An exposed strand edge poses two chemical problems for a binder. Its backbone needs hydrogen-bond partners in the right register, and the greasy side chains beside it need a cover that fits without pushing those partners out of line. This site on a bacterial phospholipase D presents both.

Target sequence: MRKAFHLSIFLLALFLAPPAGAGQALSCKVKAGFHSEGSIGDAVTQEIRQARSTVLLALYGFDNRALAEELAKIAGRGVSVSVKIDAAKSKDKKESRIVEFLKTSGVRVAPVAPEGRNHNKFAVIDQAKVITGSYNWTLKAEKNWENVLILDCPELAAMYAKEWEAIR

Starting minibinder, 87 residues: MTEEEFDALSLIEQLEVVLEFVLERAREHLERTGSTEPAEYDVSLTPNPDGSISPSGNHPDYTLVITGPDDPDRPLNDPFKRWLRRR

Backbone model:
């Protein structure tokens, strides 16, 4: 073992992955947005509309009906949409209405109750894009000072998808 | 963080550090320009054909390239290296 033992916690590089260190490229297109410079909700909406196959969401707060309607639209055209939402937060009046709407629109919604809270605010789109940052999918977040990253980066998307699967 | 410490990170960990820099640059760009659109950056780590050390001094078999919206033809690698040393 020549290398320091800093490997991904779910793989031993010697046994499960090809010895790919020097041959692997990483290329990301990054969009960064801030509240002070425009609507983060509009940026998120544009990415959702472009989804072609799958959307995985891990959310804390979700009361923005316009974003829920965009998810319903893409689900209606055959995109597989799955939402993991914080179980306690999902029982709030506003969030429960969104959850009910999404379920009747063909979106899979799972309340999740880890020790602590599901405080994530990320999306994985088409196994290639990640949306992440501080922006809850709430109307209040449109008034808050928030940030968003939109990363077209399949390698990062794979990591976020694995995290999404692990949230319970 | 030293450049040697950065070069010892995994590829994904290197990307995470670069994204901190990108966020700071994006905020500065958007504040300066008043743009309402997200600031766009390209980040790549690509093996050099000759195995040479990257311009940033990161991984010996990789080139880091960061480009931003002000001048897409001029990499942000030197600003990144200065920022990294202060991080």

The binder's first strand pairs with the backbone of target L26, C28, V30 and A32, while its second helix lies across the neighboring hydrophobic face. Every structure and outcome here comes from computed models, not from measurement. Each variant is compared with its parent, the best design up to that point.

## Positions 30 and 36

Does binding rise after L to G at position 30 and T to P at position 36?

Result: No, predicted binding stays flat. Glycine gives up the helix's contacts from position 30 to target F34 and E37. The pose shifts, the loop backbone at P36 hydrogen-bonds to target S39, and binder A26 meets target A32. These changes may offset one another, and the parent stays.

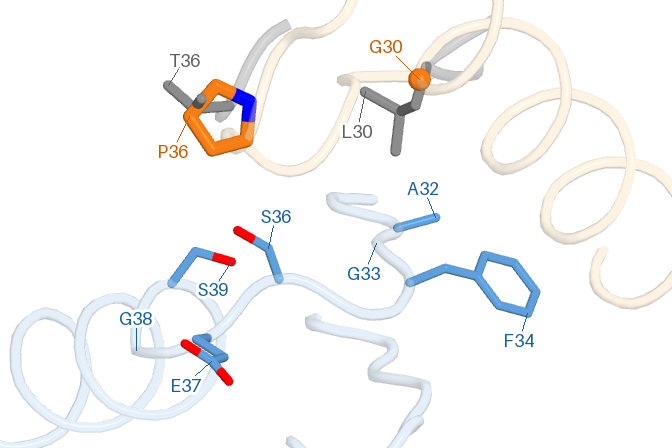
L to G at position 30 and T to P at position 36 near target F34, E37 and S39, with old side chains gray, new ones orange and target residues blue. Here and below, any dashes link polar atoms that lie close in one sampled model; some don't hold up in repeat predictions, and the text doesn't count them.

## Positions 35 and 40

Is the variant with S to Y at position 35 and E to L at position 40 affinity-enhancing, affinity-reducing or neutral?

Result: Affinity-reducing, by prediction. In the parent, loop residue S35 grazes target E37 and strand residue E40 rests against target K31. Losing an acid beside that lysine could hurt, but the variant has no reliable pose in which to check.

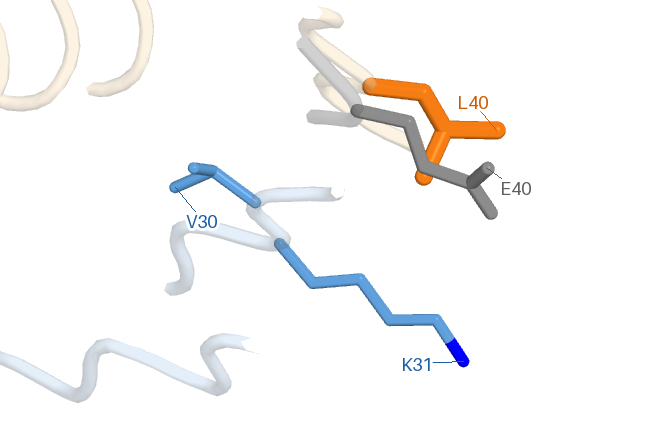
E to L at position 40, overlaid on the parent's pose beside target V30 and K31.

## Position 15

Does L to A at position 15 leave binding intact?

Result: No, it impairs predicted binding. This helix leucine covers target L26 and C28, and alanine is probably too short to do the same. The variant cannot be placed on the target with confidence.

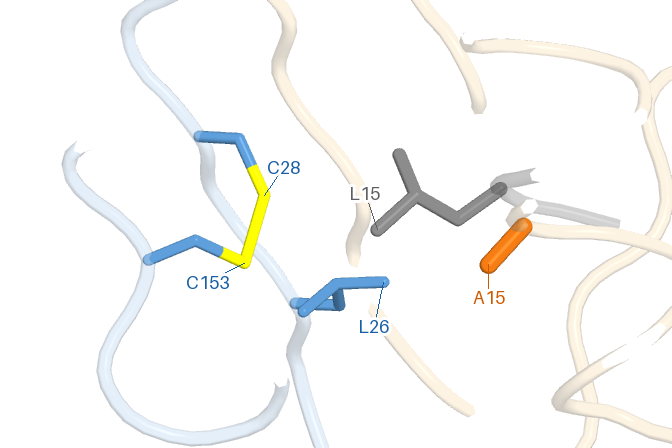
L to A at position 15, overlaid on the parent's pose near target L26, C28 and C153.

## Positions 12 and 47

Is the variant with I to K at position 12 and P to A at position 47 worth synthesizing for tighter binding?

Result: No, it is expected to bind worse. The parent's I12 touches target M159 from the helix, while P47 sits against target G23 and A25 at the strand's end. Lost hydrophobic contact or a floppier strand could be responsible, though the variant's pose is uncertain.

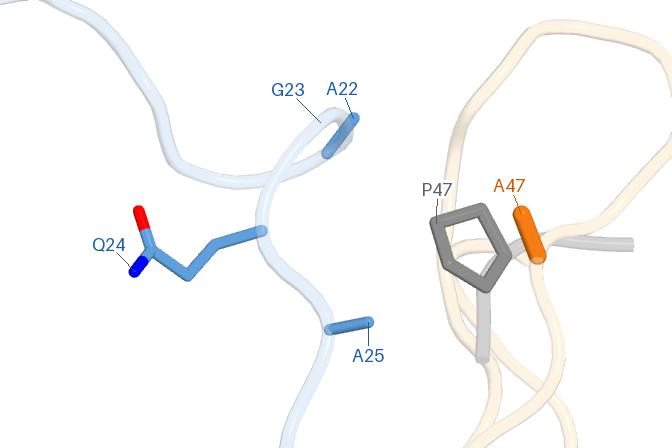
P to A at position 47, overlaid on the parent's pose beside target A22 through A25.

## Positions 19 and 41

Would L to W at position 19 with Y to F at position 41 be a gain or a loss?

Result: A large predicted gain. From the helix, L19 reaches target V30 and L151; the broad tryptophan ring adds target C28, L149 and L156. On the strand, F41 keeps the backbone hydrogen bond to target V30.

Fuller coverage of this hydrophobic patch plausibly outweighs the contacts lost elsewhere, those of binder L15 with target L26 and C28 and of binder L30 with target F34. The mutations arrive together, so neither gets sole credit. Both enter the new parent.

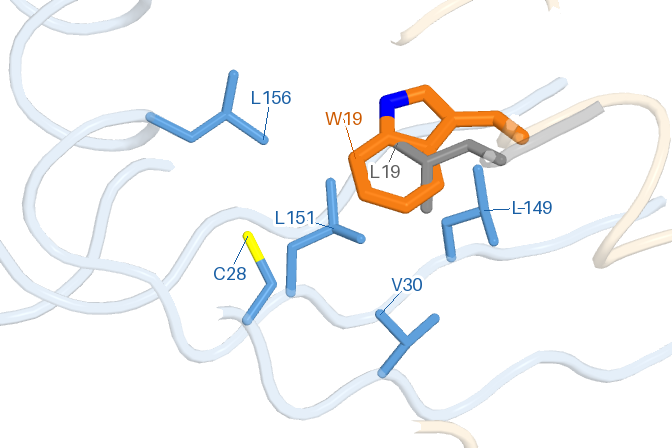
L to W at position 19 among target C28, V30, L149, L151 and L156.

## Positions 27 and 39

Does binding rise after R to H at position 27 and A to L at position 39?

Result: No, modelled binding falls. H27 on the helix still touches target F34, and L39 on the strand keeps its backbone bond to target A32. However, binder P38 leaves target K31 and binder A26 meets target F34, suggesting an unfavorable local rearrangement.

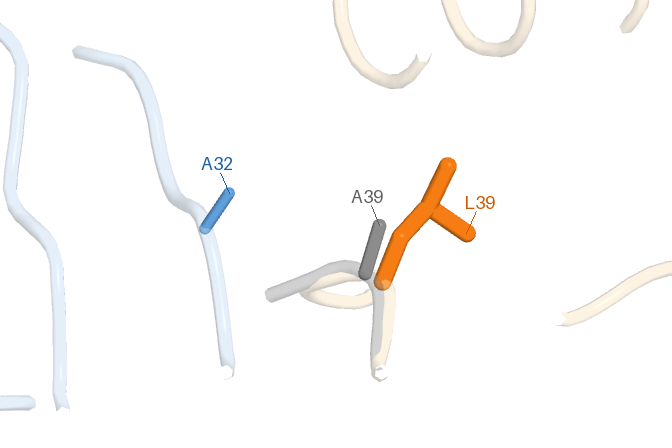
A to L at position 39 beside target A32.

## Positions 4 and 12

How should E to D at position 4 with I to E at position 12 be classified for affinity?

Result: Affinity-enhancing in the prediction. Position 4, in the first helix, has no lasting target contact either way. E12 gives up the isoleucine's contact with target M159, while binder L15 regains target L26. The second helix may settle better, but the contacts explain little. Both mutations carry forward.

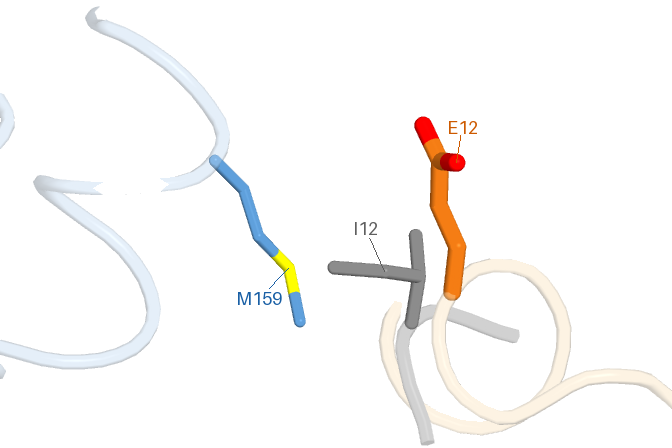
I to E at position 12 near target M159.

## Positions 19 and 45

Do W to F at position 19 and L to Y at position 45 leave binding intact?

Result: No, they severely impair predicted binding. F19 holds target L149, L151 and L156 but loses target C28 and V30, and binder L15 comes away from target L26. Y45 preserves both the backbone bond and the packing with target L26. A likely reading is that the smaller ring at 19 cannot span the patch, although the tyrosine may contribute.

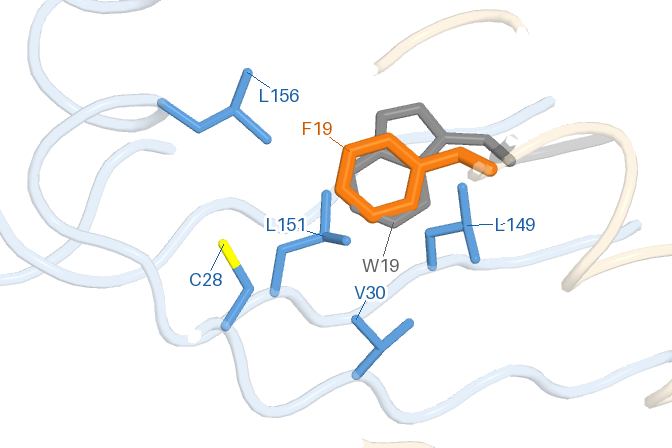
W to F at position 19 among target C28, V30, L149, L151 and L156.

## Positions 36 and 53

For tighter binding, is T to P at position 36 with I to R at position 53 worth making?

Result: Probably not; computed binding looks unchanged. The P36 backbone again bonds to target S39, while loop position 53 stays off the target. The pose shifts and binder Y62 hydrogen-bonds to target G23, but binder R27 nears the like-charged target R2. Binder L23 and L45 also lose their packing against target N147 and L26, respectively. The trade appears even, and the parent stays.

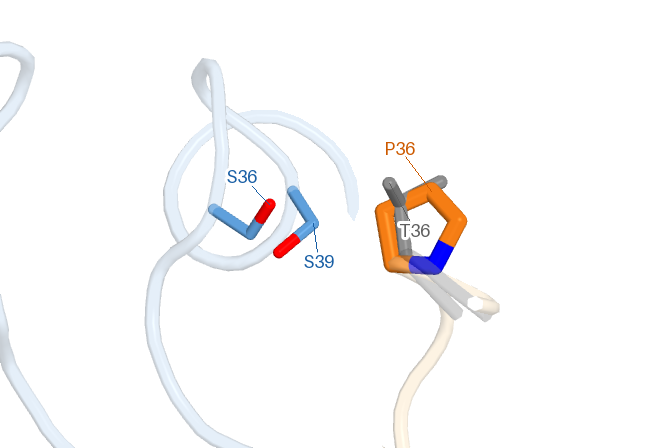
T to P at position 36 near target S36 and S39, with the parent overlaid on the new pose.

## Position 61

Would D to I at position 61 be a gain or a loss?

Result: A predicted gain. Neither side chain makes lasting contact with the target, but its loop neighbor P60 now rests on target G23. Replacing the acid with a branched hydrophobic residue may help indirectly by reshaping the loop. This variant becomes the parent.

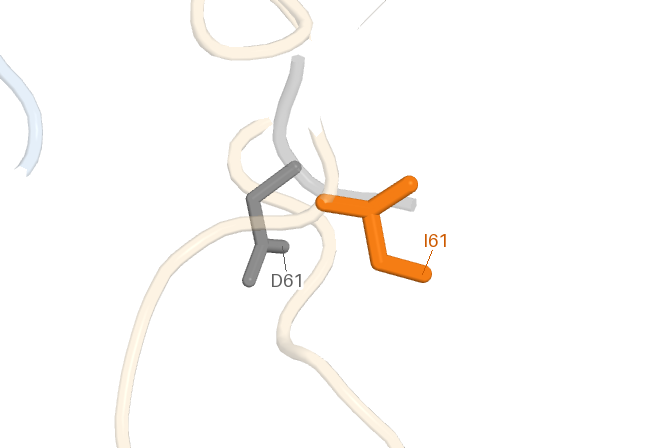
D to I at position 61, with the parent overlaid on the new pose and no target residue close enough to draw.

## Positions 23 and 39

Does binding rise after L to E at position 23 and A to K at position 39?

Result: No, it falls sharply in the prediction. The parent's L23 nestles against target F34, N147 and L149, where burying a charge should be costly, and A39 pairs with target A32. No dependable pose emerges for the variant, and either mutation could be to blame.

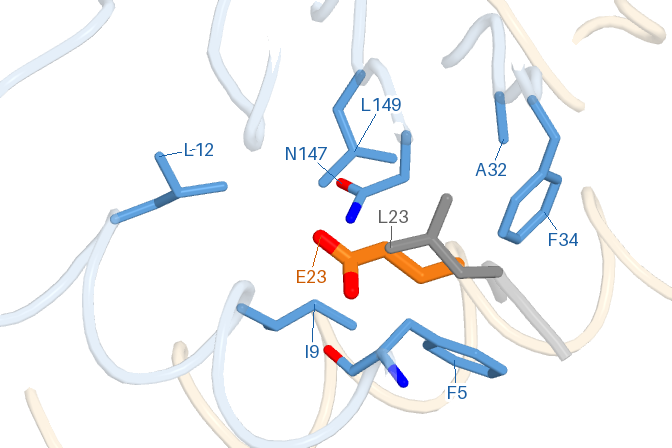
L to E at position 23, overlaid on the parent's pose near target F34, N147 and L149.

## Position 20

Is E to R at position 20 affinity-enhancing, affinity-reducing or neutral?

Result: Neutral, as modelled. This helix position has no persistent target contact with either charge, which probably explains its tolerance. The parent keeps E20.

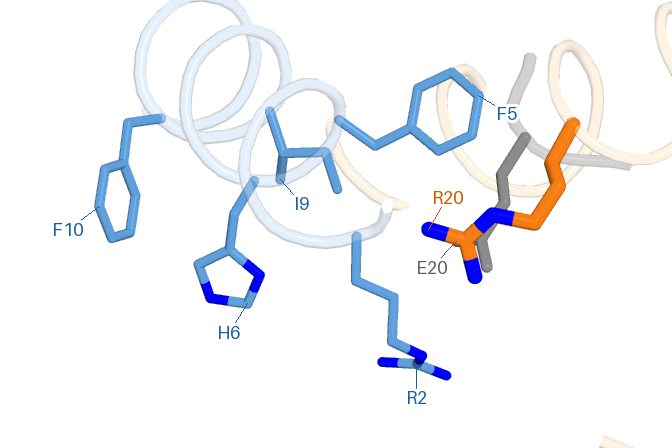
E to R at position 20 with target R2, F5, H6, I9 and F10.

## Positions 27 and 87

Does binding survive R to I at position 27 and R to G at position 87 intact?

Result: No, predicted binding is badly impaired. In this parent, R27 lies against target F34 and W145, aromatic rings that suit arginine's long chain and flat, positive tip. Terminal R87 has no stable target contact, so position 27 is the likelier cause, but the variant's pose is too uncertain to tell.

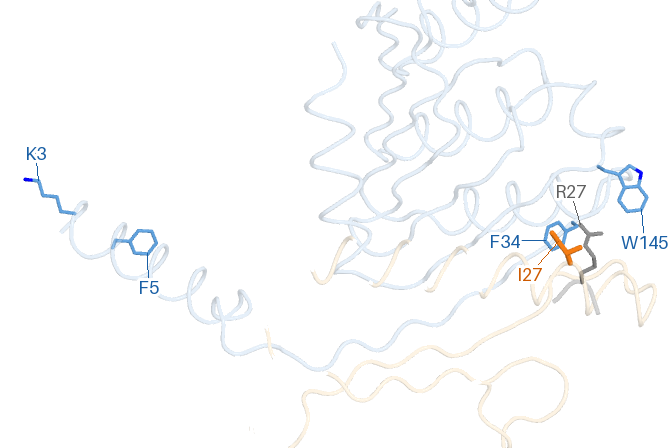
R to I at position 27 near target K3, F5, F34 and W145.

## Positions 16 and 27

Is E to I at position 16 with R to D at position 27 worth synthesizing for a tighter grip?

Result: No, it is expected to bind much worse. Helix position 16 stays free of the target, while D27 retains target F34 but loses target W145. A short acid seems a poor substitute for arginine beside these rings, though its effect is not isolated.

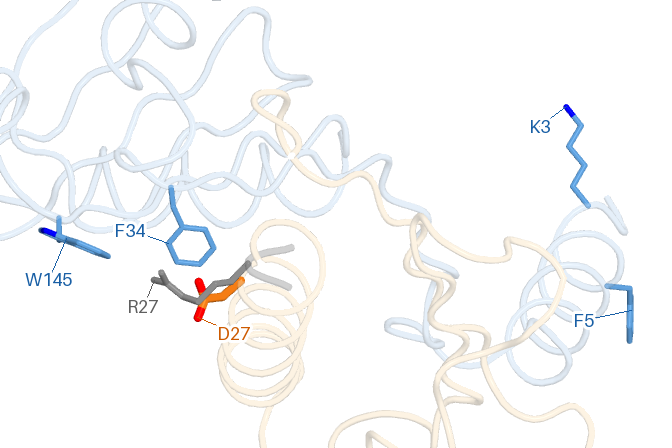
R to D at position 27 near target K3, F5, F34 and W145.

## Position 58

Would N to Q at position 58 be a gain or a loss?

Result: Neither one, by prediction. The mutation lengthens a loop amide by one carbon, and neither version holds on to the target. The parent is unchanged.

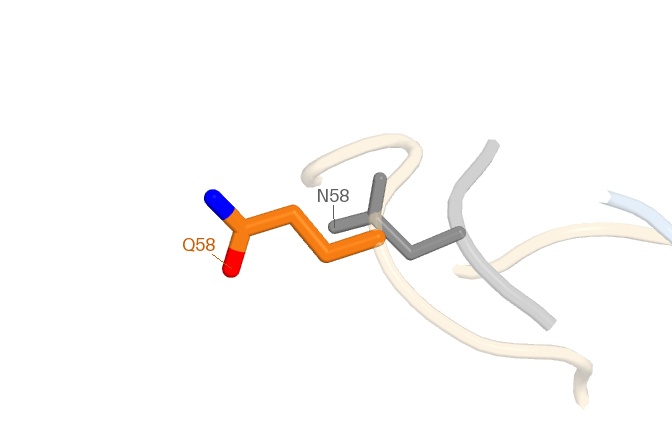
N to Q at position 58, with no target residue close enough to draw.

## Position 39

Does binding rise after A to K at position 39 alone?

Result: No, computed binding drops steeply. K39 keeps the backbone bond to target A32 and even adds a salt bridge to target E37. Yet binder A26 moves from target A32 to F34, and binder P38 loses target K31, echoing the variant with leucine here. Bulk at 39 seems to disturb the surrounding fit by more than a salt bridge can repay.

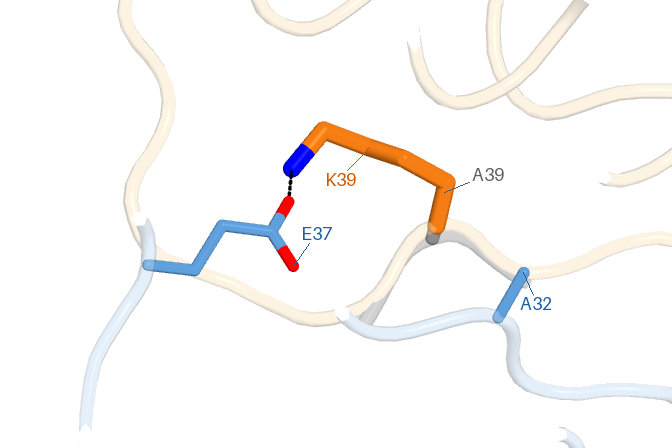
A to K at position 39 beside target A32 and E37.

## Positions 16 and 45

Does E to D at position 16 with L to V at position 45 count as enhancing, reducing or neutral?

Result: Neutral for predicted affinity. D16 remains out of contact, and V45 keeps the backbone bond to target L26 while gaining packing against it in a shifted pose. Valine suits a strand and apparently serves about as well as leucine. Neither mutation is kept.

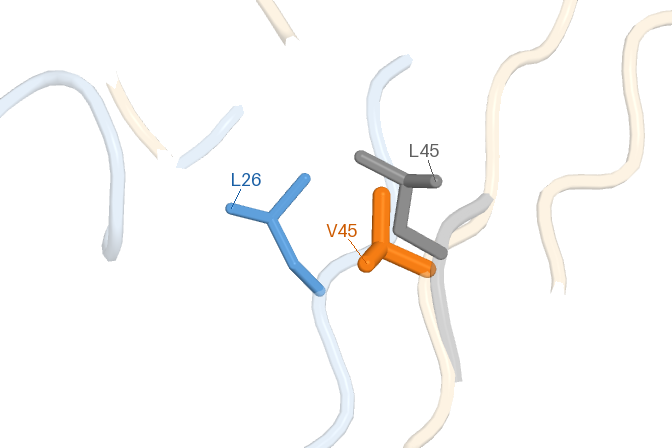
L to V at position 45 beside target L26.

## Positions 16 and 27 revisited

Do E to S at position 16 and R to W at position 27 leave binding intact?

Result: No, they weaken modelled binding. S16 finds no regular partner on the target, and W27 touches target F34 without reaching target W145. Size alone apparently cannot replace arginine's reach and charge, although the serine could play a part.

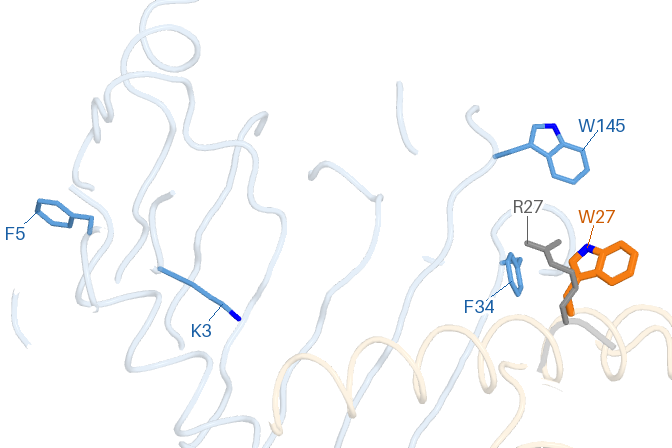
R to W at position 27 near target K3, F5, F34 and W145.

## What this target wants

The best design is predicted to bind far better than the start. It carries E to D at position 4, I to E at position 12, L to W at position 19, Y to F at position 41 and D to I at position 61.

Final sequence: MTEDEFDALSLEEQLEVVWEFVLERAREHLERTGSTEPAEFDVSLTPNPDGSISPSGNHPIYTLVITGPDDPDRPLNDPFKRWLRRR

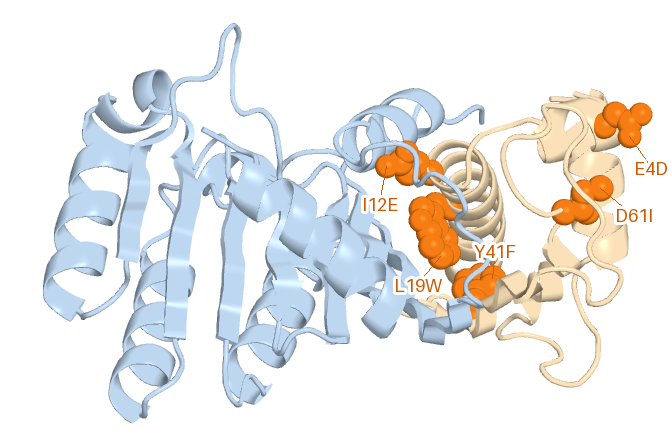
The whole final complex, with the target pale blue, the binder pale orange and side chains that differ from the start as orange spheres.

The predictions favor a paired strand, with binder positions 39, 41, 43 and 45 hydrogen-bonded to the backbone of target A32, V30, C28 and L26. Binder D42 adds a salt bridge to target K29, and P38 and P47 pack at either end. Position 39 does best as a small alanine, even though lysine there can reach an opposite charge.

On the helix, they favor tryptophan at 19 to span the hydrophobic patch, leucine at 23 beside it, and arginine at 27 against target F34 and W145. Variants with a smaller ring at 19, an acid at 23, or H, I, D or W at 27 all fare worse, though each includes a second mutation. Trimming binder L15 is also disfavored, at least in the starting design.

Away from direct contact, binder positions 20 and 58 tolerate the changes tried, and isoleucine is preferred over aspartate at 61, possibly for the way it sets the loop beside target G23.